The site on this DUF2283 domain-containing protein from Acetobacter poses a mixed chemical problem: exposed aromatic and aliphatic side chains lie among charged groups, so a binder must cover greasy surface without leaving buried polar atoms unpaired. The binder here is an antibody Fv. Every structure and binding outcome described is computed, not measured.

Target sequence: MTNKIEISYDPLADVLYLSIGHPERAVSHQDSSGLVWRNKIGADVPFAVTIIDFKDTWLSKRRNYLVNEIAHKLNISVSDVEENLPH

Starting Fv: VH: EVQLVESGGDLVKPGGSLKLSCAASGFTLFDATVSWVRQTPDKRLEWVATIKPGGSKKYYPDTVKGRFTISRDNAKNTLYLQMSSLKSEDTAMYYCTRYNVASFEPGQRKEYWGQGTSVTVSS VL: NIMMTQSPSSLAVSAGEKVTMNCKSSQSLYDKIIGLNYLAWYQQKPGQSPKLLIYWASTLDSGVPDRFTGSGSGTDFTLTISSVQTEDLAVYYCHQTLSPSNVTFGGGTKLEIK

A model of the two together, with the target as the first chain:
């Protein structure tokens, strides 16, 4: 790993923030599954994801999909995601 | 600079209705968890309502559920609390608050509060 | 609904003294999924809105003096002021946010300076 995975959680809204490297000004895009991806301006690879309803939707029902999608979209290993994503 | 300014507090009779406003600046309401919290005359604090970022999901304690509605107008960057069937125990100073959902920004506080607007429910 | 009990209800100390106040919850505030305690401490000076001091039990908010320390886990939490200043005259509240539908405050501890 060359960049550290950072996690922040908002318990009031059940939102998990996961990013690689430093937070930067970026554009956001919500995909059809409801995940919100952040890209540096002009970049094709996201550096962060916002996971709305993290416990209620993703941990309870869709954890495997979430892990694989984060790994794929952020271009990091599944094991890195598993080690940092709350269980 | 983050600011929250409440307004619309008034004296109302029991059974009446009132709509409070909270004008937000320095951040976008759509991206934030925002809440109403009240402080009763005995100085106790009670959470009243929360609206989540990115959507319309809302939460209320049983004491106000069915009587109060939190909402926001993203174009005006303004949070609202519609209160109905008011009771004397709803008498309080009403604050809006913002929780910083993206707490990666250096130097920002985690939570901000307005100065409050006073509601009195009395015959 | 989670009950939050603060003690003492009030206390008075001289400037420079150490102050300890306690907060107990009727349920654990530890989230073993995330690994944090959802306990916050607020300060409300006379005539002002409440101000967040500490979140996640022990993390100081930006700009809060390091004489304030939060500690504890689970159901028992403590706010300590290592050397009280005259500007610390306030009511201090603990606050739990275990879930979006379950948010409560303690009854407060009033700190007076002799």
């Amino acid at each position: 790993m060359t960049n550290k995975i950072e996690i922040s959680y908002d318990p009031l809204a059940d939102v998990l923030y996961l990013s690689i490297g430093h937070p930067e000004r970026a554009v956001s895009h919500q995909d059809s599954s409801g995940l919100v991806w952040r890209n540096k301006i002009g970049a094709d690879v996201p550096f962060a994801v916002t996971i709305i309803d993290f416990k209620d939707t993703w941990l309870s029902k869709r954890r495997n999909y979430l892990v694989n999608e984060i790994a794929h979209k952020l271009n990091i290993s599944v094991s890195d995601v598993e080690e940092n994503l709350p269980h | 600079e983050v600011q929250l300014v409440e307004s619309g507090g008034d004296l109302v009779k029991p059974g009446g209705s009132l709509k409070l406003s909270c004008a937000a600046s320095g951040f976008t309401l759509f991206d934030a968890t925002v809440s109403w919290v009240r402080q009763t005359p005995d100085k106790r604090l009670e959470w009243v309502a929360t609206i989540k970022p990115g959507g319309s999901k809302k939460y209320y304690p049983d004491t106000v559920k069915g009587r109060f509605t939190i909402s926001r107008d993203n174009a005006k960057n303004t949070l609202y609390l519609q209160m109905s069937s008011l009771k004397s125990e709803d008498t309080a100073m009403y604050y809006c608050t913002r929780y910083n959902v993206a707490s990666f920004e250096p130097g920002q506080r985690k939570e901000y509060w307005g100065q409050g607007t006073s509601v009195t429910v009395s015959s | 609904n989670i009950m939050m009990t603060q003690s003492p209800s009030s206390l008075a100390v001289s400037a420079g003294e150490k102050v300890t106040m306690n907060c107990k919850s009727s349920q654990s505030l530890y989230d073993k999924i995330i690994g944090l305690n959802y306990l916050a401490w607020y300060q409300q000076k006379p005539g002002q809105s409440p101000k967040l001091l500490i979140y996640w039990a022990s993390t100081l908010d930006s700009g809060v003096p390091d004489r304030f320390t939060g500690s504890g886990s689970g159901t028992d939490f403590t706010l300590t002021i290592s050397s009280v200043q005259t500007e610390d005259l306030a009511v201090y509240y603990c606050h739990q946010t275990l879930s979006p539908s379950n948010v409560t405050f303690g009854g407060g501890t009033k700190l007076e300076i002799k």

Numbering is sequential along each chain, not by an antibody scheme. Binder residues carry VH or VL, and unprefixed residues are the target's. Each design is compared with the template, the best design so far.

## VH K52I + VH V101F + VL P100L

VH Lys52 in CDR-H2 forms a salt bridge with Asp53 and a hydrogen bond to the Ala13 backbone. VH Val101 in CDR-H3 touches Asp10 and Tyr17, and VL Pro100 in CDR-L3 touches Leu12. The model suggests that these mutations leave affinity lower than before. No reliable pose emerges. Losing the lysine's polar bonds may contribute, but that mutation is not isolated.

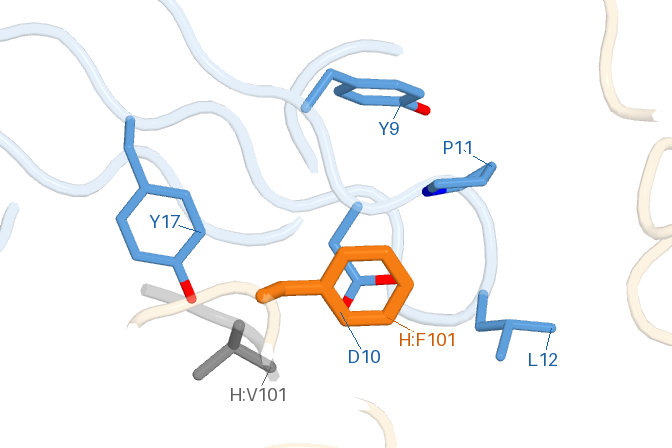
VH V101F overlaid on the template pose near Asp10 and Tyr17, with the old side chain gray, the new one orange and target residues blue. These views use one predicted model apiece and draw its polar contacts as dashes; the description keeps to bonds found in a majority of the models.

## VH T33L + VL I33F + VL P100I

VH Thr33 in CDR-H1 hydrogen-bonds to Asp10 and, like VL Pro100, touches Leu12. VL Ile33 in CDR-L1 rests against helical Lys55 and Leu59. Predicted binding deteriorates versus the template, and the complex cannot be placed with confidence. One possible cost is that leucine offers Asp10 no hydroxyl.

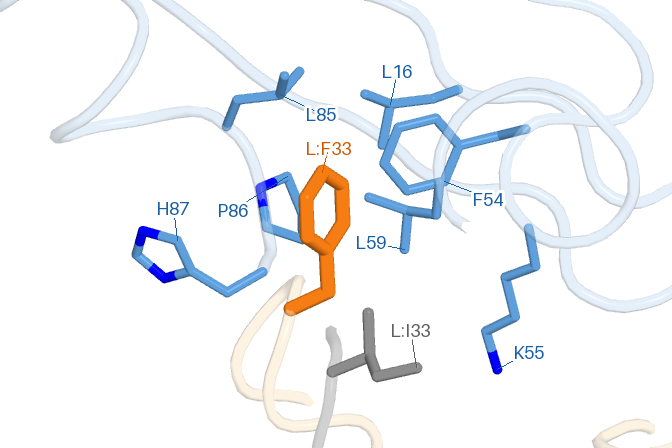
VL I33F overlaid on the template pose near Lys55 and Leu59.

## VH Y99H

VH Tyr99 in CDR-H3 lies against Asp10. The computed outcome for target engagement is essentially no change. Histidine touches Leu12 instead, perhaps trading one contact for a comparable one. The template keeps tyrosine.

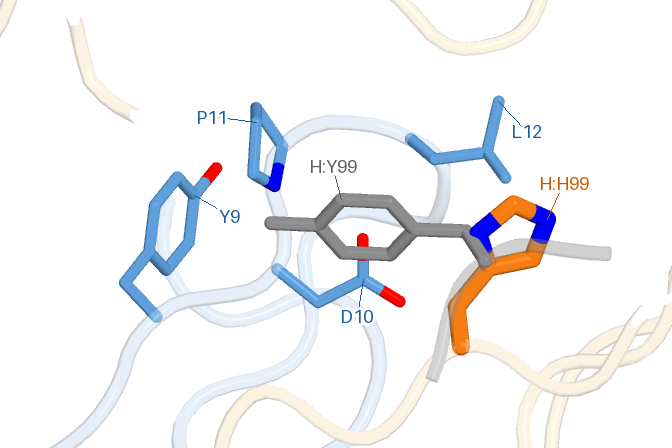
VH Y99H with Asp10 and Leu12.

## VH K110T

VH Lys110 in CDR-H3 only grazes Ser8. Model output shows roughly unaltered binding, and the mutation is not kept. Threonine makes no lasting target contact, suggesting that the touch on Ser8 is worth little.

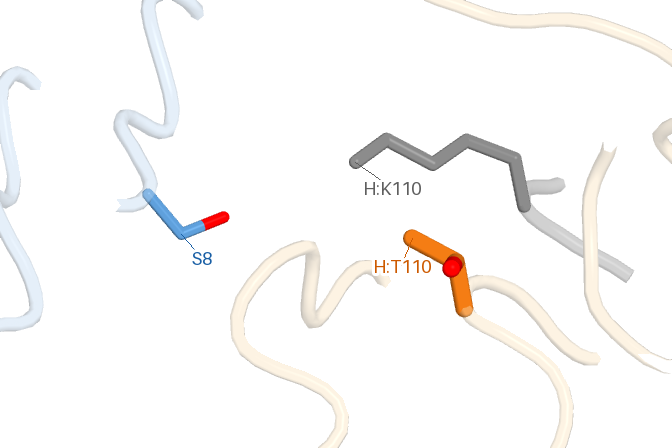
VH K110T with Ser8.

## VH F104L

VH Phe104 in CDR-H3 rests on Tyr17. With leucine here, predicted binding stays about where it is. The smaller side chain leaves Tyr17 and just brushes Pro23, so the aromatic contact seems dispensable in this template. Phenylalanine stays.

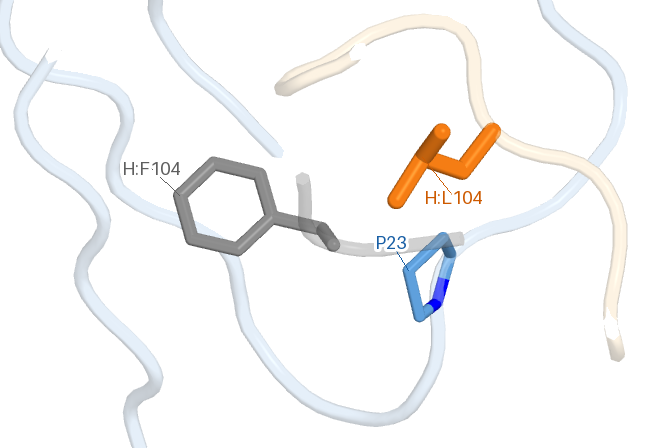
VH F104L near Pro23, with the old binder overlaid on the new pose.

## VH V101P + VL G35Q + VL Y38M

VH Val101 touches Asp10 and Tyr17. In CDR-L1, VL Gly35 has no stable contact, while VL Tyr38 meets Tyr9 and Pro11. This variant is predicted to bind better and becomes the template.

VH Pro101 keeps both contacts and adds Ser8, through packing and a backbone hydrogen bond. VL Met38 keeps the tyrosine's partners, and VL Gln35 remains unengaged. Elsewhere, VL Thr97 gains Pro11 and VL Val103 gains Leu12. Proline may steady its loop while flexible methionine lets CDR-L3 settle closer, but the credit cannot be divided.

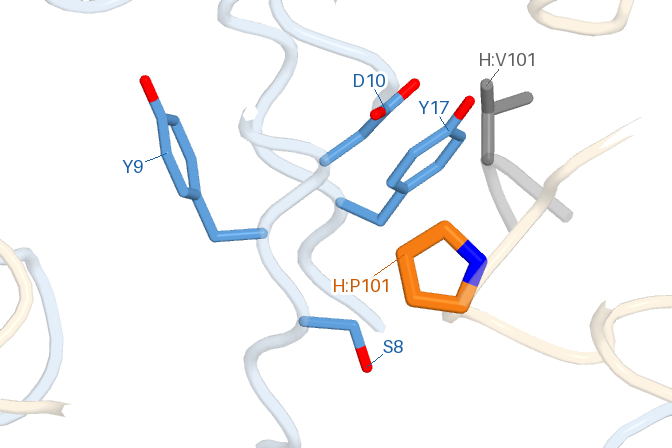
VH V101P near Ser8, Asp10 and Tyr17, with the old binder overlaid on the new pose.

## VH N100D + VH A102E + VL I34L

In CDR-H3, VH Asn100 skims Tyr17 and VH Ala102 sits against it. VL Ile34 nestles among Tyr9, Phe54 and Pro86. The model suggests that these mutations leave affinity far lower, with no dependable pose. Two new carboxylates near Tyr17 may be costly to desolvate, and leucine's different branching may fit the hydrophobic patch poorly.

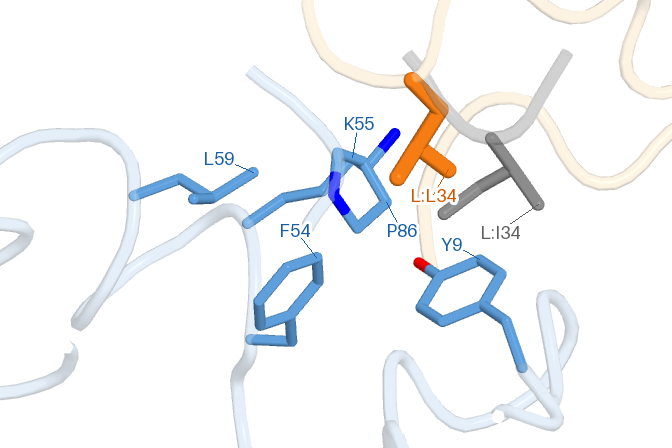
VL I34L with Tyr9, Phe54 and Pro86.

## VH E105R

VH Glu105 in CDR-H3 has a marginal contact with Arg25. Modelled binding deteriorates after this charge reversal. Arginine forms a salt bridge with Glu24, and other contacts appear, including a bridge from VH Lys57 to Asp53. However, VH Tyr99 loses Leu12 and VH Pro101 loses Asp10. Packing against this target loop may be worth more than the added ion pairs.

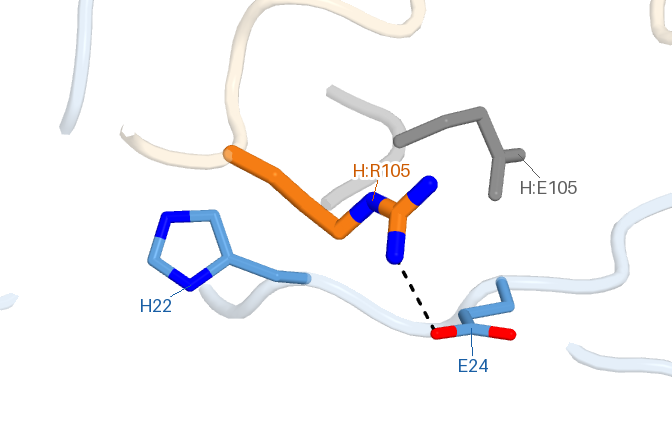
VH E105R near His22 and Glu24, with the old binder overlaid on the new pose.

## VH T33L + VH E105R + VL I33Y

VH Thr33 bonds to Asp10 and touches Ala13, VH Glu105 grazes Arg25, and VL Ile33 contacts Lys55, Leu59, Pro86 and His87. The predicted outcome for engagement is a large loss. Without a trustworthy pose the cause is uncertain, but the arginine is already unfavorable alone, and removing the bond to Asp10 may compound it.

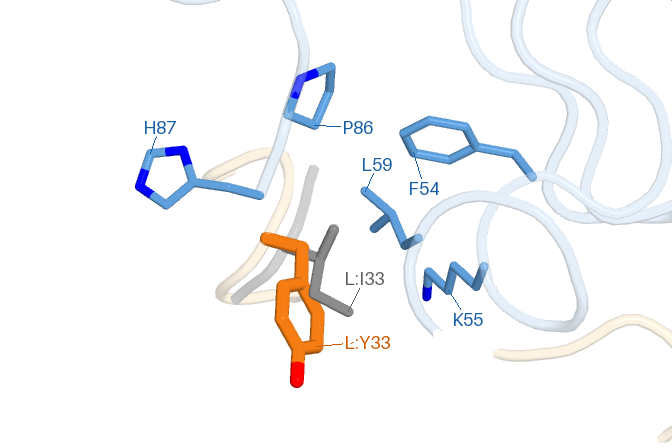
VL I33Y overlaid on the template pose near Lys55, Leu59, Pro86 and His87.

## VH G54F + VH S103N + VL I33Y

VH Gly54 in CDR-H2 scarcely reaches Gln30 and Ile52, and VH Ser103 in CDR-H3 brushes Pro23. VL Ile33 again touches Lys55, Leu59, Pro86 and His87. Model output shows improved binding, and all three mutations enter the template.

VH Phe54 now covers Val36, Thr50 and Ile52 on the target's strands. VH Asn103 still only brushes Pro23, while VL Tyr33 retains Lys55 and Leu59. Burying the largely nonpolar strand surface under a ring is a plausible source of the gain, though it is not tested alone.

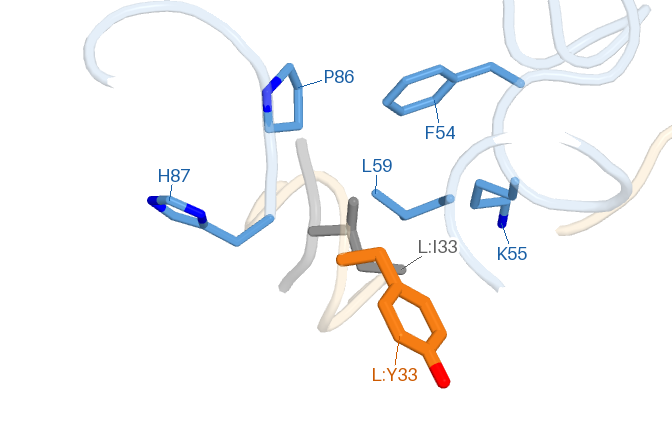
VL I33Y with Lys55, Leu59, Pro86 and His87.

## VL I34Y

VL Ile34 occupies the patch formed by Tyr9, Phe54 and Pro86. With tyrosine, predicted binding gets far worse and no convincing pose remains. The bulky, polar-tipped ring probably does not fit. Together with the leucine-containing design, this suggests a need for a particular shape as well as hydrophobicity.

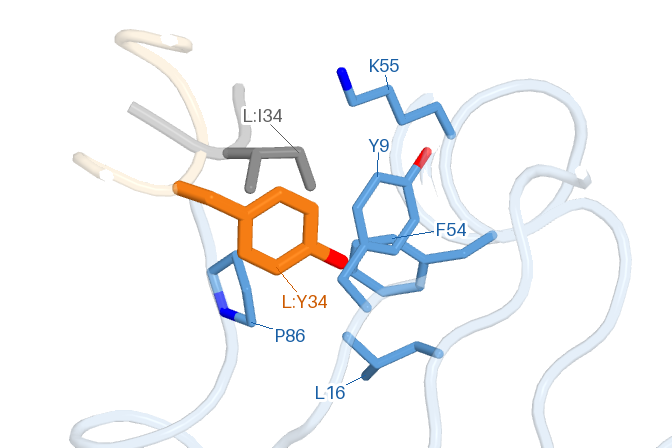
VL I34Y with Tyr9, Phe54 and Pro86.

## VH K110R

VH Lys110 has no persistent target contact in this template. The arginine variant is predicted to bind better and is carried forward. Arginine also makes no steady contact, but VH Phe104 gains packing against Tyr17. Since threonine was neutral earlier, the gain may be an indirect effect of the guanidinium group on CDR-H3 shape.

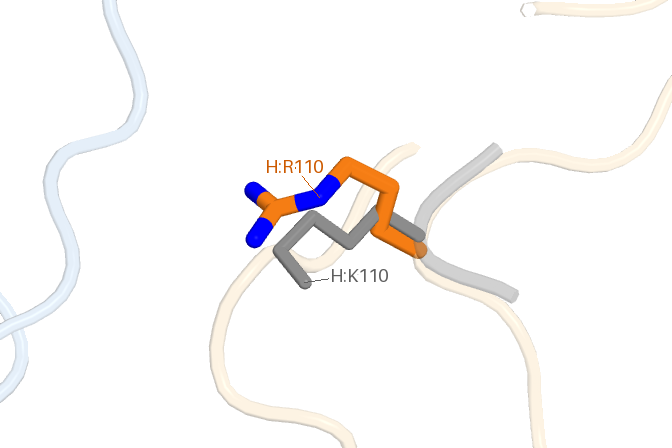
VH K110R, with no target residue close enough to draw.

## VH A32S

VH Ala32 in CDR-H1 does not stably engage the target. The model suggests that serine leaves affinity about where it was. Its hydroxyl finds no lasting target partner, and the template keeps alanine.

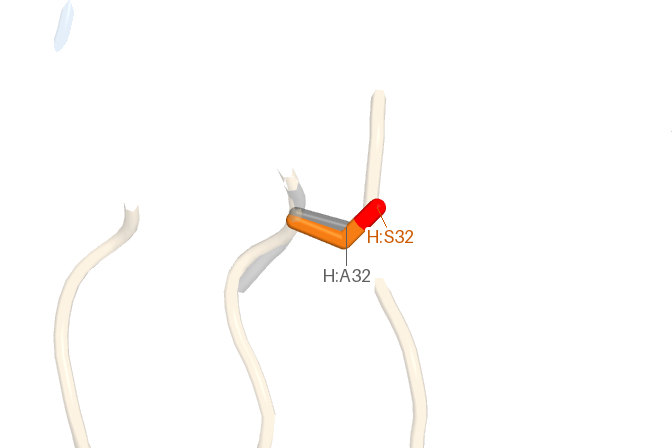
VH A32S, with no target residue within drawing range.

## VH P53L + VH F54L + VH E105I

In CDR-H2, VH Pro53 touches Val15, and VH Phe54 currently covers Ser28, Val36 and Ile52. VH Glu105 grazes Arg25. Computed binding deteriorates sharply versus the template.

VH Leu53 reaches Val15 and Ile52, but VH Leu54 keeps only Ile52, and VH Ile105 merely skims Pro23. VH Thr33 loses its bond to Asp10, and VH Phe104 loses Arg38. New polar contacts with Asp56 and Ser8 apparently cannot compensate. Reshaping CDR-H2 may both uncover the strands and disturb neighboring loops.

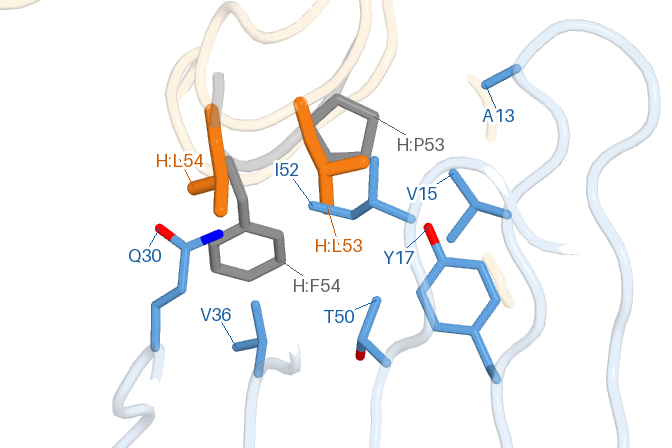
VH P53L + VH F54L with Val15, Val36 and Ile52.

## VL V103T

VL Val103 in CDR-L3 now touches Leu12 only lightly. The computed outcome for engagement is an improvement, so threonine joins the template. It is similar in shape, more polar, and makes the same faint contact. The contacts do not explain the gain.

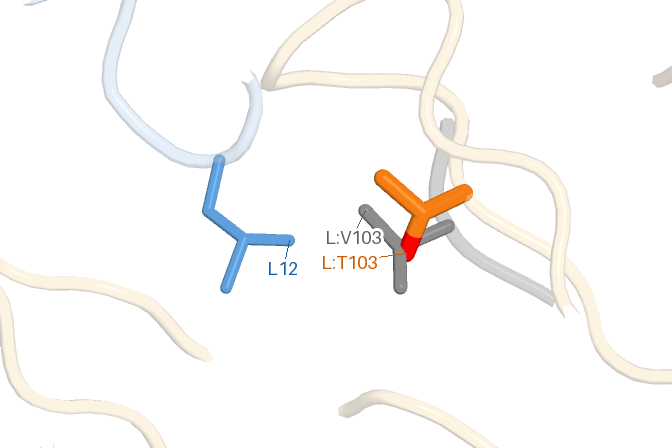
VL V103T with Leu12.

## VH T33L + VH A102Y + VL S99T

VH Thr33 bonds to Asp10 and touches Ala13, the VH Ala102 backbone bonds to Ser8, and VL Ser99 in CDR-L3 grazes Pro11. Model output shows severely impaired binding, without a reliable pose. Leucine again removes the hydroxyl serving Asp10, and tyrosine may crowd the backbone's approach to Ser8.

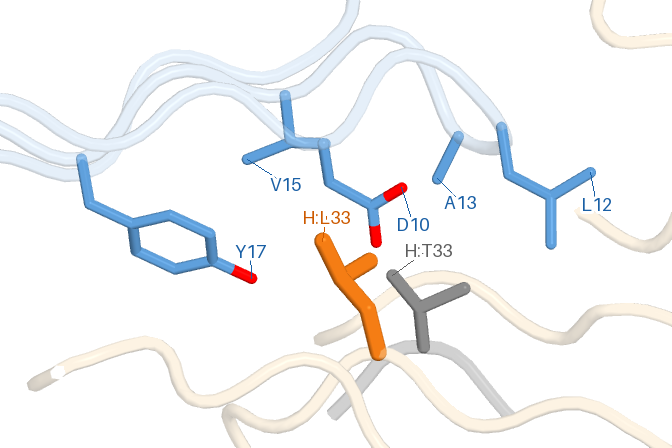
VH T33L with Asp10, Leu12 and Ala13.

## The resulting Fv

The best design carries VH G54F + VH V101P + VH S103N + VH K110R + VL I33Y + VL G35Q + VL Y38M + VL V103T. It is predicted to bind far better than the start, with a confidently modelled interface.

Final Fv: VH: EVQLVESGGDLVKPGGSLKLSCAASGFTLFDATVSWVRQTPDKRLEWVATIKPFGSKKYYPDTVKGRFTISRDNAKNTLYLQMSSLKSEDTAMYYCTRYNPANFEPGQRREYWGQGTSVTVSS VL: NIMMTQSPSSLAVSAGEKVTMNCKSSQSLYDKYIQLNMLAWYQQKPGQSPKLLIYWASTLDSGVPDRFTGSGSGTDFTLTISSVQTEDLAVYYCHQTLSPSNTTFGGGTKLEIK

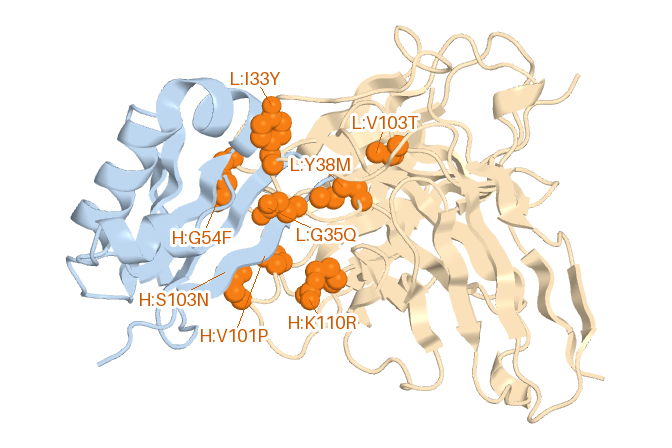
The final complex, with the target pale blue, the binder pale orange and side chains that differ from the start as orange spheres.

Around the target's Ser8 and Asp10, the predictions favor compact residues and well-placed hydrogen bonds. VH Thr33 serves Asp10, VH Tyr99 bonds to the Tyr9 backbone, and the VH Ala102 backbone meets Ser8. In the final model, VH Asn103 also bonds to Ser8, Ser19 and nearby backbone. VH Lys52 and VL Asp31 supply complementary charges for Asp53 and Lys55.

On the nonpolar surfaces, the favored design places an aromatic ring at VH 54 over Val36 and Ile52, VH Pro53 on Val15, and VH Pro101 and VH Phe104 on Tyr17. VL Ile34 fits among Tyr9, Phe54 and Pro86, while VL Met38, VL Thr97 and VL Pro100 cover the loop from Pro11 to Ala13. VH Arg110 and VL Thr103 are favored despite little direct contact.

The predictions disfavor tyrosine at VL 34 and arginine at VH 105. Less certainly, because these mutations come only in combinations, they disfavor leucine at VH 33, acidic or bulky residues at VH 102, and aliphatic replacements at VH 52 to 54. Added bulk or charge seems a poor trade when it displaces existing hydrogen bonds or close packing.